The target was a DUF5659 domain-containing protein from Clostridium.

Target sequence: MSSIYKTSSNNCAAFLLYFGYAFTLEEDLNNKVYFKFDATEAGFFDSLQDFKDACKDRRSVYVDYARLIYLQDFIRKSVRIYKENKKGDEVNER

Starting antibody Fv, with heavy and light chains each numbered sequentially: VH: QVQLVQSGAEVKKPGASVKVSCKASGYTSKHDVAHWVRQAPGQGLEWMGYIDSKDNDTKYNEKFKGKATMTSDTSASTAYMELSSLRSDDTAVYYCARNIRYFHFFDYWGQGTTVTVSS VL: DIVMTQSPSTLSASVGDRVTITCKASQSIVILLAWYQQKPGKAPKLLISDASFLASGVPSRFSGSGSGTEFTLTISSLQPDDFATYFCQQNGKGKATFGQGTKLEIK

All the structures and binding outcomes here were computed, and none was measured.

## Variant 1: light L32V and A51M

We began in the light chain, where Leu32 lay against target Leu17, Gly20, Tyr21 and Ala22, and Ala51 grazed target Tyr70. With L32V and A51M, predicted affinity fell, so the starting antibody remained the working design. The variant could not be placed reliably on the target, and either replacement might have been responsible.

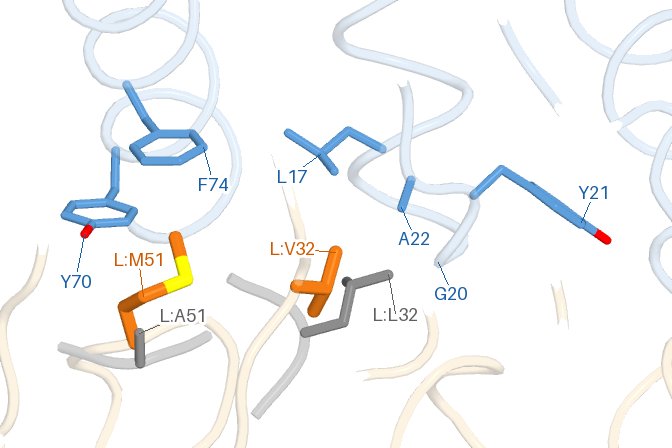
Light L32V and A51M near target Leu17, Ala22 and Tyr70, with old side chains gray, new ones orange and target residues blue. Here and below, any dashes link polar atoms that lie close in one sampled model; the text follows the consensus of the predictions, so the two can differ.

## Variant 2: heavy Y102H, light L32V and K93G

Light L32V returned with heavy Y102H and light K93G, whose original residues touched target Phe19 and Glu41, respectively. Together they were predicted to be harmless but offered no gain, and were not kept. His102 still met Phe19, Gly93 hydrogen-bonded to Glu41 through its backbone, and Val32 retained only target Gly20 and Ala22. Valine's acceptability here cast suspicion on light Met51 in the previous variant.

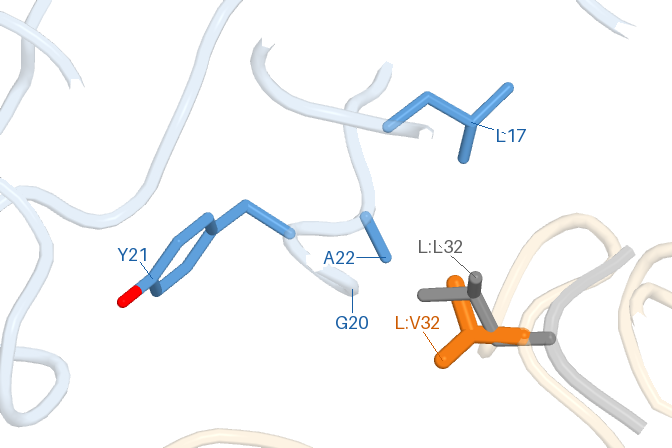
Light L32V beside target Leu17, Gly20, Tyr21 and Ala22.

## Variant 3: light L32R and S52Q

Light L32R replaced the same leucine, while light S52Q changed a serine resting on target Tyr70. This was a far poorer predicted binder, and it was dropped. No dependable binding arrangement emerged; perhaps a long, charged arginine suited the largely nonpolar patch around target Leu17 badly.

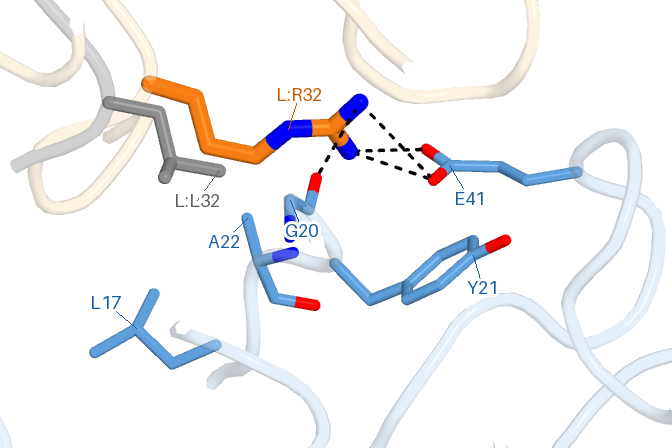
Light L32R with target Leu17, Tyr21, Ala22 and Glu41.

## Variant 4: light I31W, D50W and F53I

Next came light I31W, D50W and F53I. Ile31 had touched target Leu17, Tyr70, Leu71 and Phe74, Asp50 had formed a salt bridge with target Arg67, and Phe53 had covered target Ala66, Arg67 and Tyr70. Predicted affinity fell steeply, and the working design stood. There was no trustworthy complex to inspect, but two tryptophans may have crowded this helical surface.

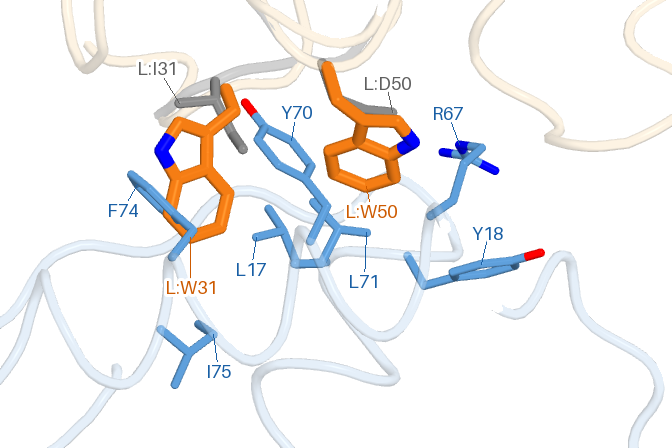
Light I31W and D50W, overlaid on the working design's pose, near target Leu17, Arg67, Tyr70 and Phe74.

## Variant 5: light L32Y and D50E

Light L32Y put a ring at the position facing target Leu17, and light D50E lengthened the acidic partner of target Arg67. The variant was predicted to bind much more weakly and was set aside. Its placement was uncertain. Since the charge was preserved, added size was a plausible cause.

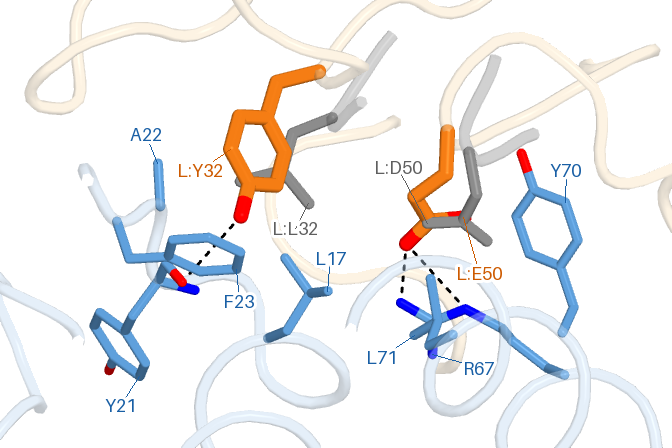
Light L32Y and D50E near target Leu17, Tyr21, Arg67 and Tyr70.

## Variant 6: light I31F and L32F

What about purely hydrophobic replacements? Light I31F and L32F changed two neighbours that shared target Leu17. Predicted affinity was far lower, and neither was kept. With no convincing pose, I could only infer that greasiness was insufficient and that these rigid rings fitted poorly.

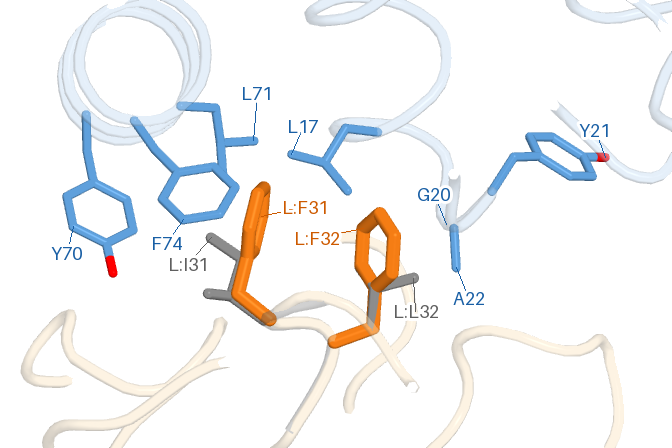
Light I31F and L32F, overlaid on the working design's pose, near target Leu17, Ala22 and Phe74.

## Variant 7: heavy F105Y, light S52F and F53W

Heavy F105Y altered a contact with target Arg67, while light S52F and F53W enlarged two residues touching target Tyr70. Predicted affinity was essentially unchanged, so the working design stayed. Phe52 met Tyr70 and Trp53 held target Ala66 and Arg67, but Tyr105 disengaged. Light Ile31 also left Tyr70, and light Asp50 lost its hydrogen bond there, so gains and losses may have cancelled.

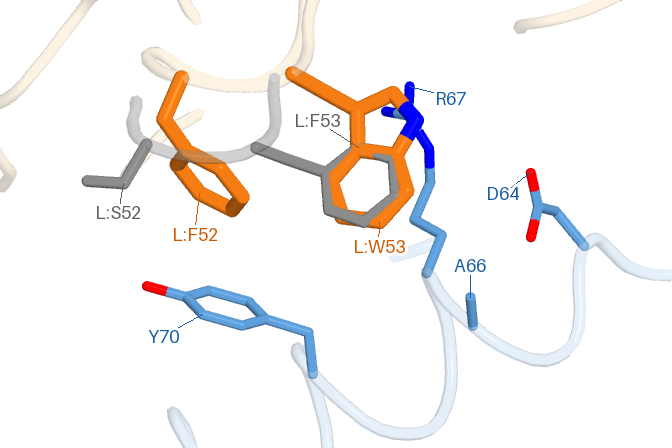
Light S52F and F53W beside target Ala66, Arg67 and Tyr70.

## Variant 8: heavy R101K and F105Y, light V30P

Heavy F105Y reappeared with heavy R101K, at a position lacking stable target contact, and light V30P. Val30 had nestled among target Leu17, Ala22, Phe23 and Phe74. The combination was predicted to be very harmful and was discarded. No reliable pose was found. Proline might have distorted the first light-chain binding loop, although its effect was not isolated.

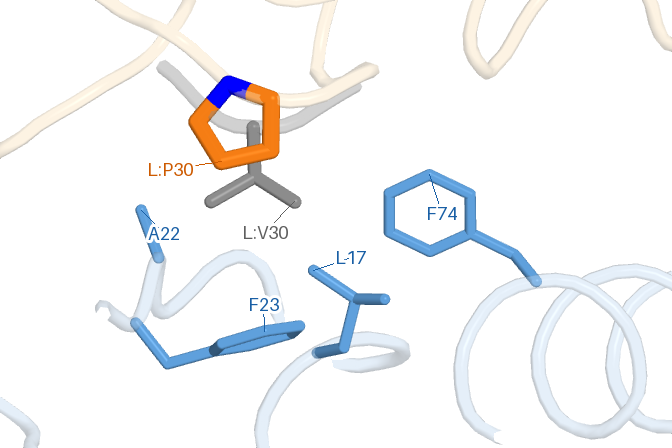
Light V30P among target Leu17, Ala22, Phe23 and Phe74.

## Variant 9: heavy H31R, F103E and F105G

The heavy chain then received H31R, F103E and F105G. His31 had no lasting target contact, whereas both phenylalanines touched target Arg67, and Phe103 also met target Tyr18. Predicted affinity rose, and this became the working design.

Of the new residues, only Glu103 engaged the target, at Phe19. Elsewhere, heavy His104 settled against target Tyr18, and light Lys93 gained a backbone-to-backbone hydrogen bond with target Gly20. Removing the rings may have let nearby loops sit more comfortably.

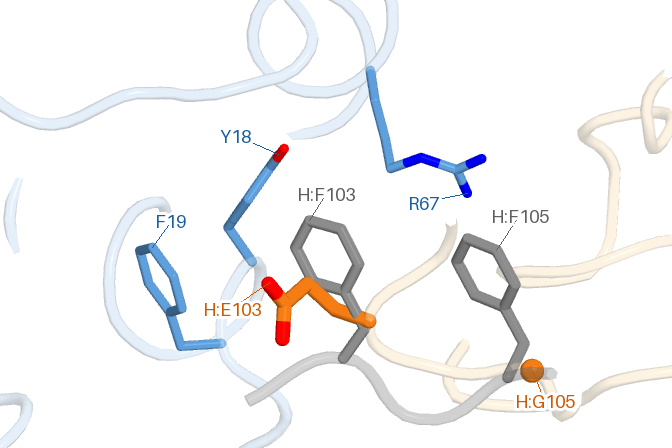
Heavy F103E and F105G near target Tyr18, Phe19 and Arg67.

## Variant 10: heavy Y102G, light K93G

On that background came heavy Y102G and light K93G. Tyr102 no longer held the target steadily, while Lys93 lay against target Gly20 and Tyr21. The result was a poorer predicted binder, and was not retained. Gly93 preserved the backbone bond but lost the packing, one possible cause. Heavy Gly102 and His104 gained hydrogen bonds to target Arg67, while light Ser49 lost its own.

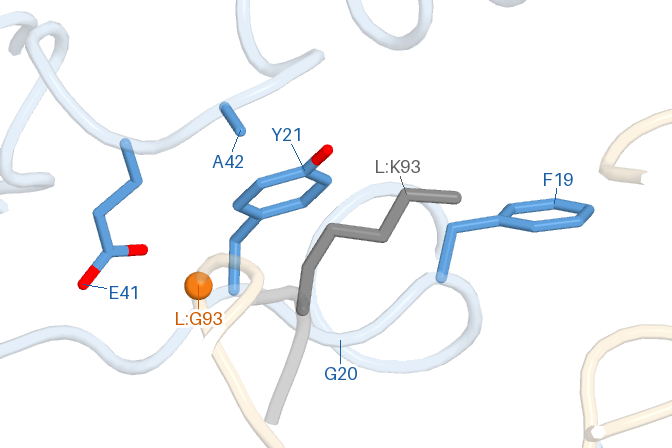
Light K93G beside target Gly20, Tyr21 and Glu41.

## Variant 11: light S28T and L32I

Light S28T added a methyl group to a residue skimming target Ala22, and light L32I shifted the branch of the leucine facing target Leu17. Predicted affinity fell sharply, and both were left behind. Yet Ile32 kept all of leucine's partners, and Thr28 merely brushed target Ala22, Phe23 and Thr24. The contacts did not explain this loss.

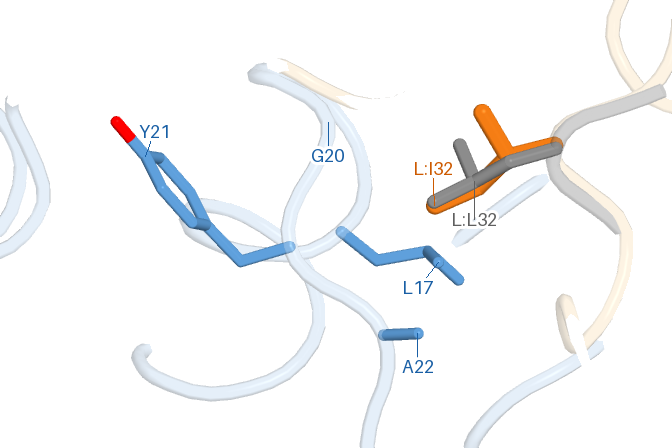
Light L32I against target Leu17, Gly20, Tyr21 and Ala22.

## Variant 12: heavy H104N, light V30W and K93I

Heavy H104N replaced a histidine hydrogen-bonded to the target backbone at Tyr18 and Gly20. Alongside it, light V30W and K93I changed residues touching target Phe23 and Tyr21, respectively. This variant was predicted to bind far more weakly and went no further. Its pose was unresolved; crowding by tryptophan and disrupted hydrogen bonds were both possible reasons.

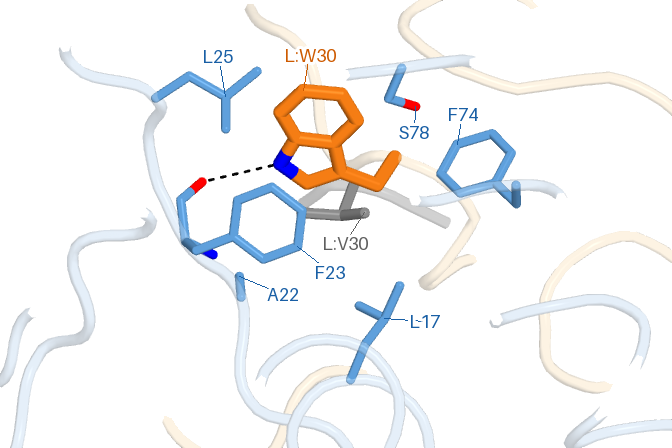
Light V30W near target Leu17, Ala22, Phe23 and Phe74.

## Variant 13: heavy Y102K, light D50L

Heavy Y102K changed the disengaged tyrosine, and light D50L removed the salt bridge to target Arg67. The pair was predicted to be helpful, and both entered the working design. Lys102 found no stable partner, while Leu50 rested against Arg67. Arginine has a hydrocarbon stalk as well as a charged tip, so leucine may have supplied packing without the cost of stripping water from an acid.

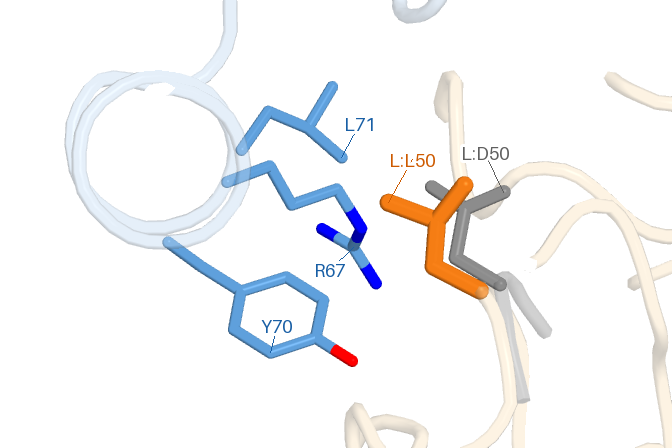
Light D50L beside target Arg67, Tyr70 and Leu71.

## Variant 14: heavy K102G, light S52G

Heavy K102G removed that unengaged lysine side chain, and light S52G trimmed a serine hydrogen-bonded to target Tyr70. Predicted affinity was higher, so both were carried forward. Gly52 bonded to Tyr70 through its backbone, Gly102 made no consistent contact, and light Ile31 lost touch with Tyr70. Backbone freedom might have helped, but the contacts offered no clear explanation.

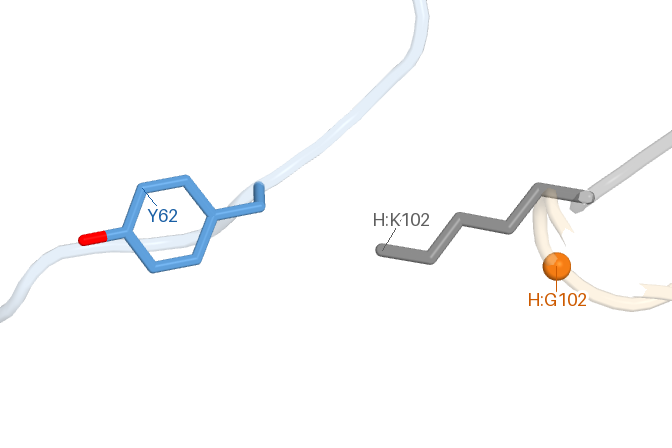
Heavy K102G with target Tyr62.

## Variant 15: light I31V and L50D

Light I31V shortened a residue touching target Leu17, Leu71 and Phe74, while light L50D restored aspartate where leucine met target Arg67, Tyr70 and Leu71. Predicted affinity was lower, and the working design was unchanged. The salt bridge returned, but Val31 no longer reached Leu71. This fitted a preference for nonpolar packing, without separating the two replacements.

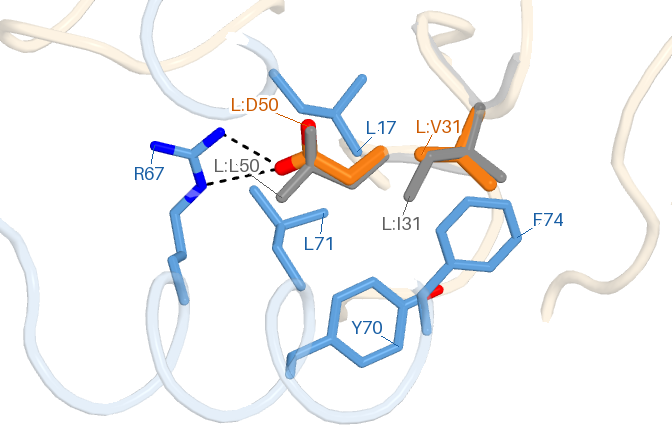
Light I31V and L50D near target Leu17, Arg67, Leu71 and Phe74.

## What the predictions favored

The best design overall was variant 14, a far better predicted binder than the start, with a confidently modelled interface. It carried heavy H31R, Y102G, F103E and F105G, plus light D50L and S52G.

Final sequence: VH: QVQLVQSGAEVKKPGASVKVSCKASGYTSKRDVAHWVRQAPGQGLEWMGYIDSKDNDTKYNEKFKGKATMTSDTSASTAYMELSSLRSDDTAVYYCARNIRGEHGFDYWGQGTTVTVSS VL: DIVMTQSPSTLSASVGDRVTITCKASQSIVILLAWYQQKPGKAPKLLISLAGFLASGVPSRFSGSGSGTEFTLTISSLQPDDFATYFCQQNGKGKATFGQGTKLEIK

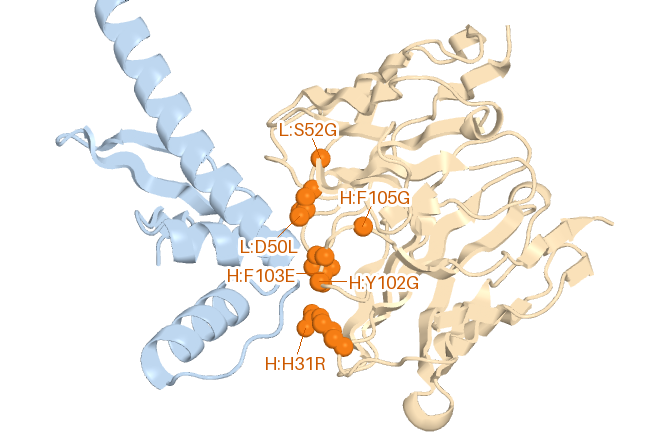
The final complex, with the target pale blue, the binder pale orange and side chains that differ from the start as orange spheres.

So what did this target want? The light chain carried most of the interface. The predictions favored its moderately sized aliphatic residues, Val30, Ile31 and Leu32, over the patch around target Leu17, Ala22 and Phe74. Along target Arg67 and Tyr70, they favored a combination of nonpolar Leu50, tiny Gly52 and aromatic Phe53, also on the light chain.

Around that core, light Lys93 supplied a long side chain and a backbone bond at target Gly20, and light Lys95 paired with target Glu41. Heavy His104 held target Tyr18 from a loop that had shed its other nearby rings.

Because replacements came in groups, individual preferences remained inferences. Still, the predictions argued against aromatic bulk at light positions 30 to 32, proline at 30, and arginine or even isoleucine at 32. They also gave no reason to protect the salt bridge to target Arg67 at the expense of nonpolar fit.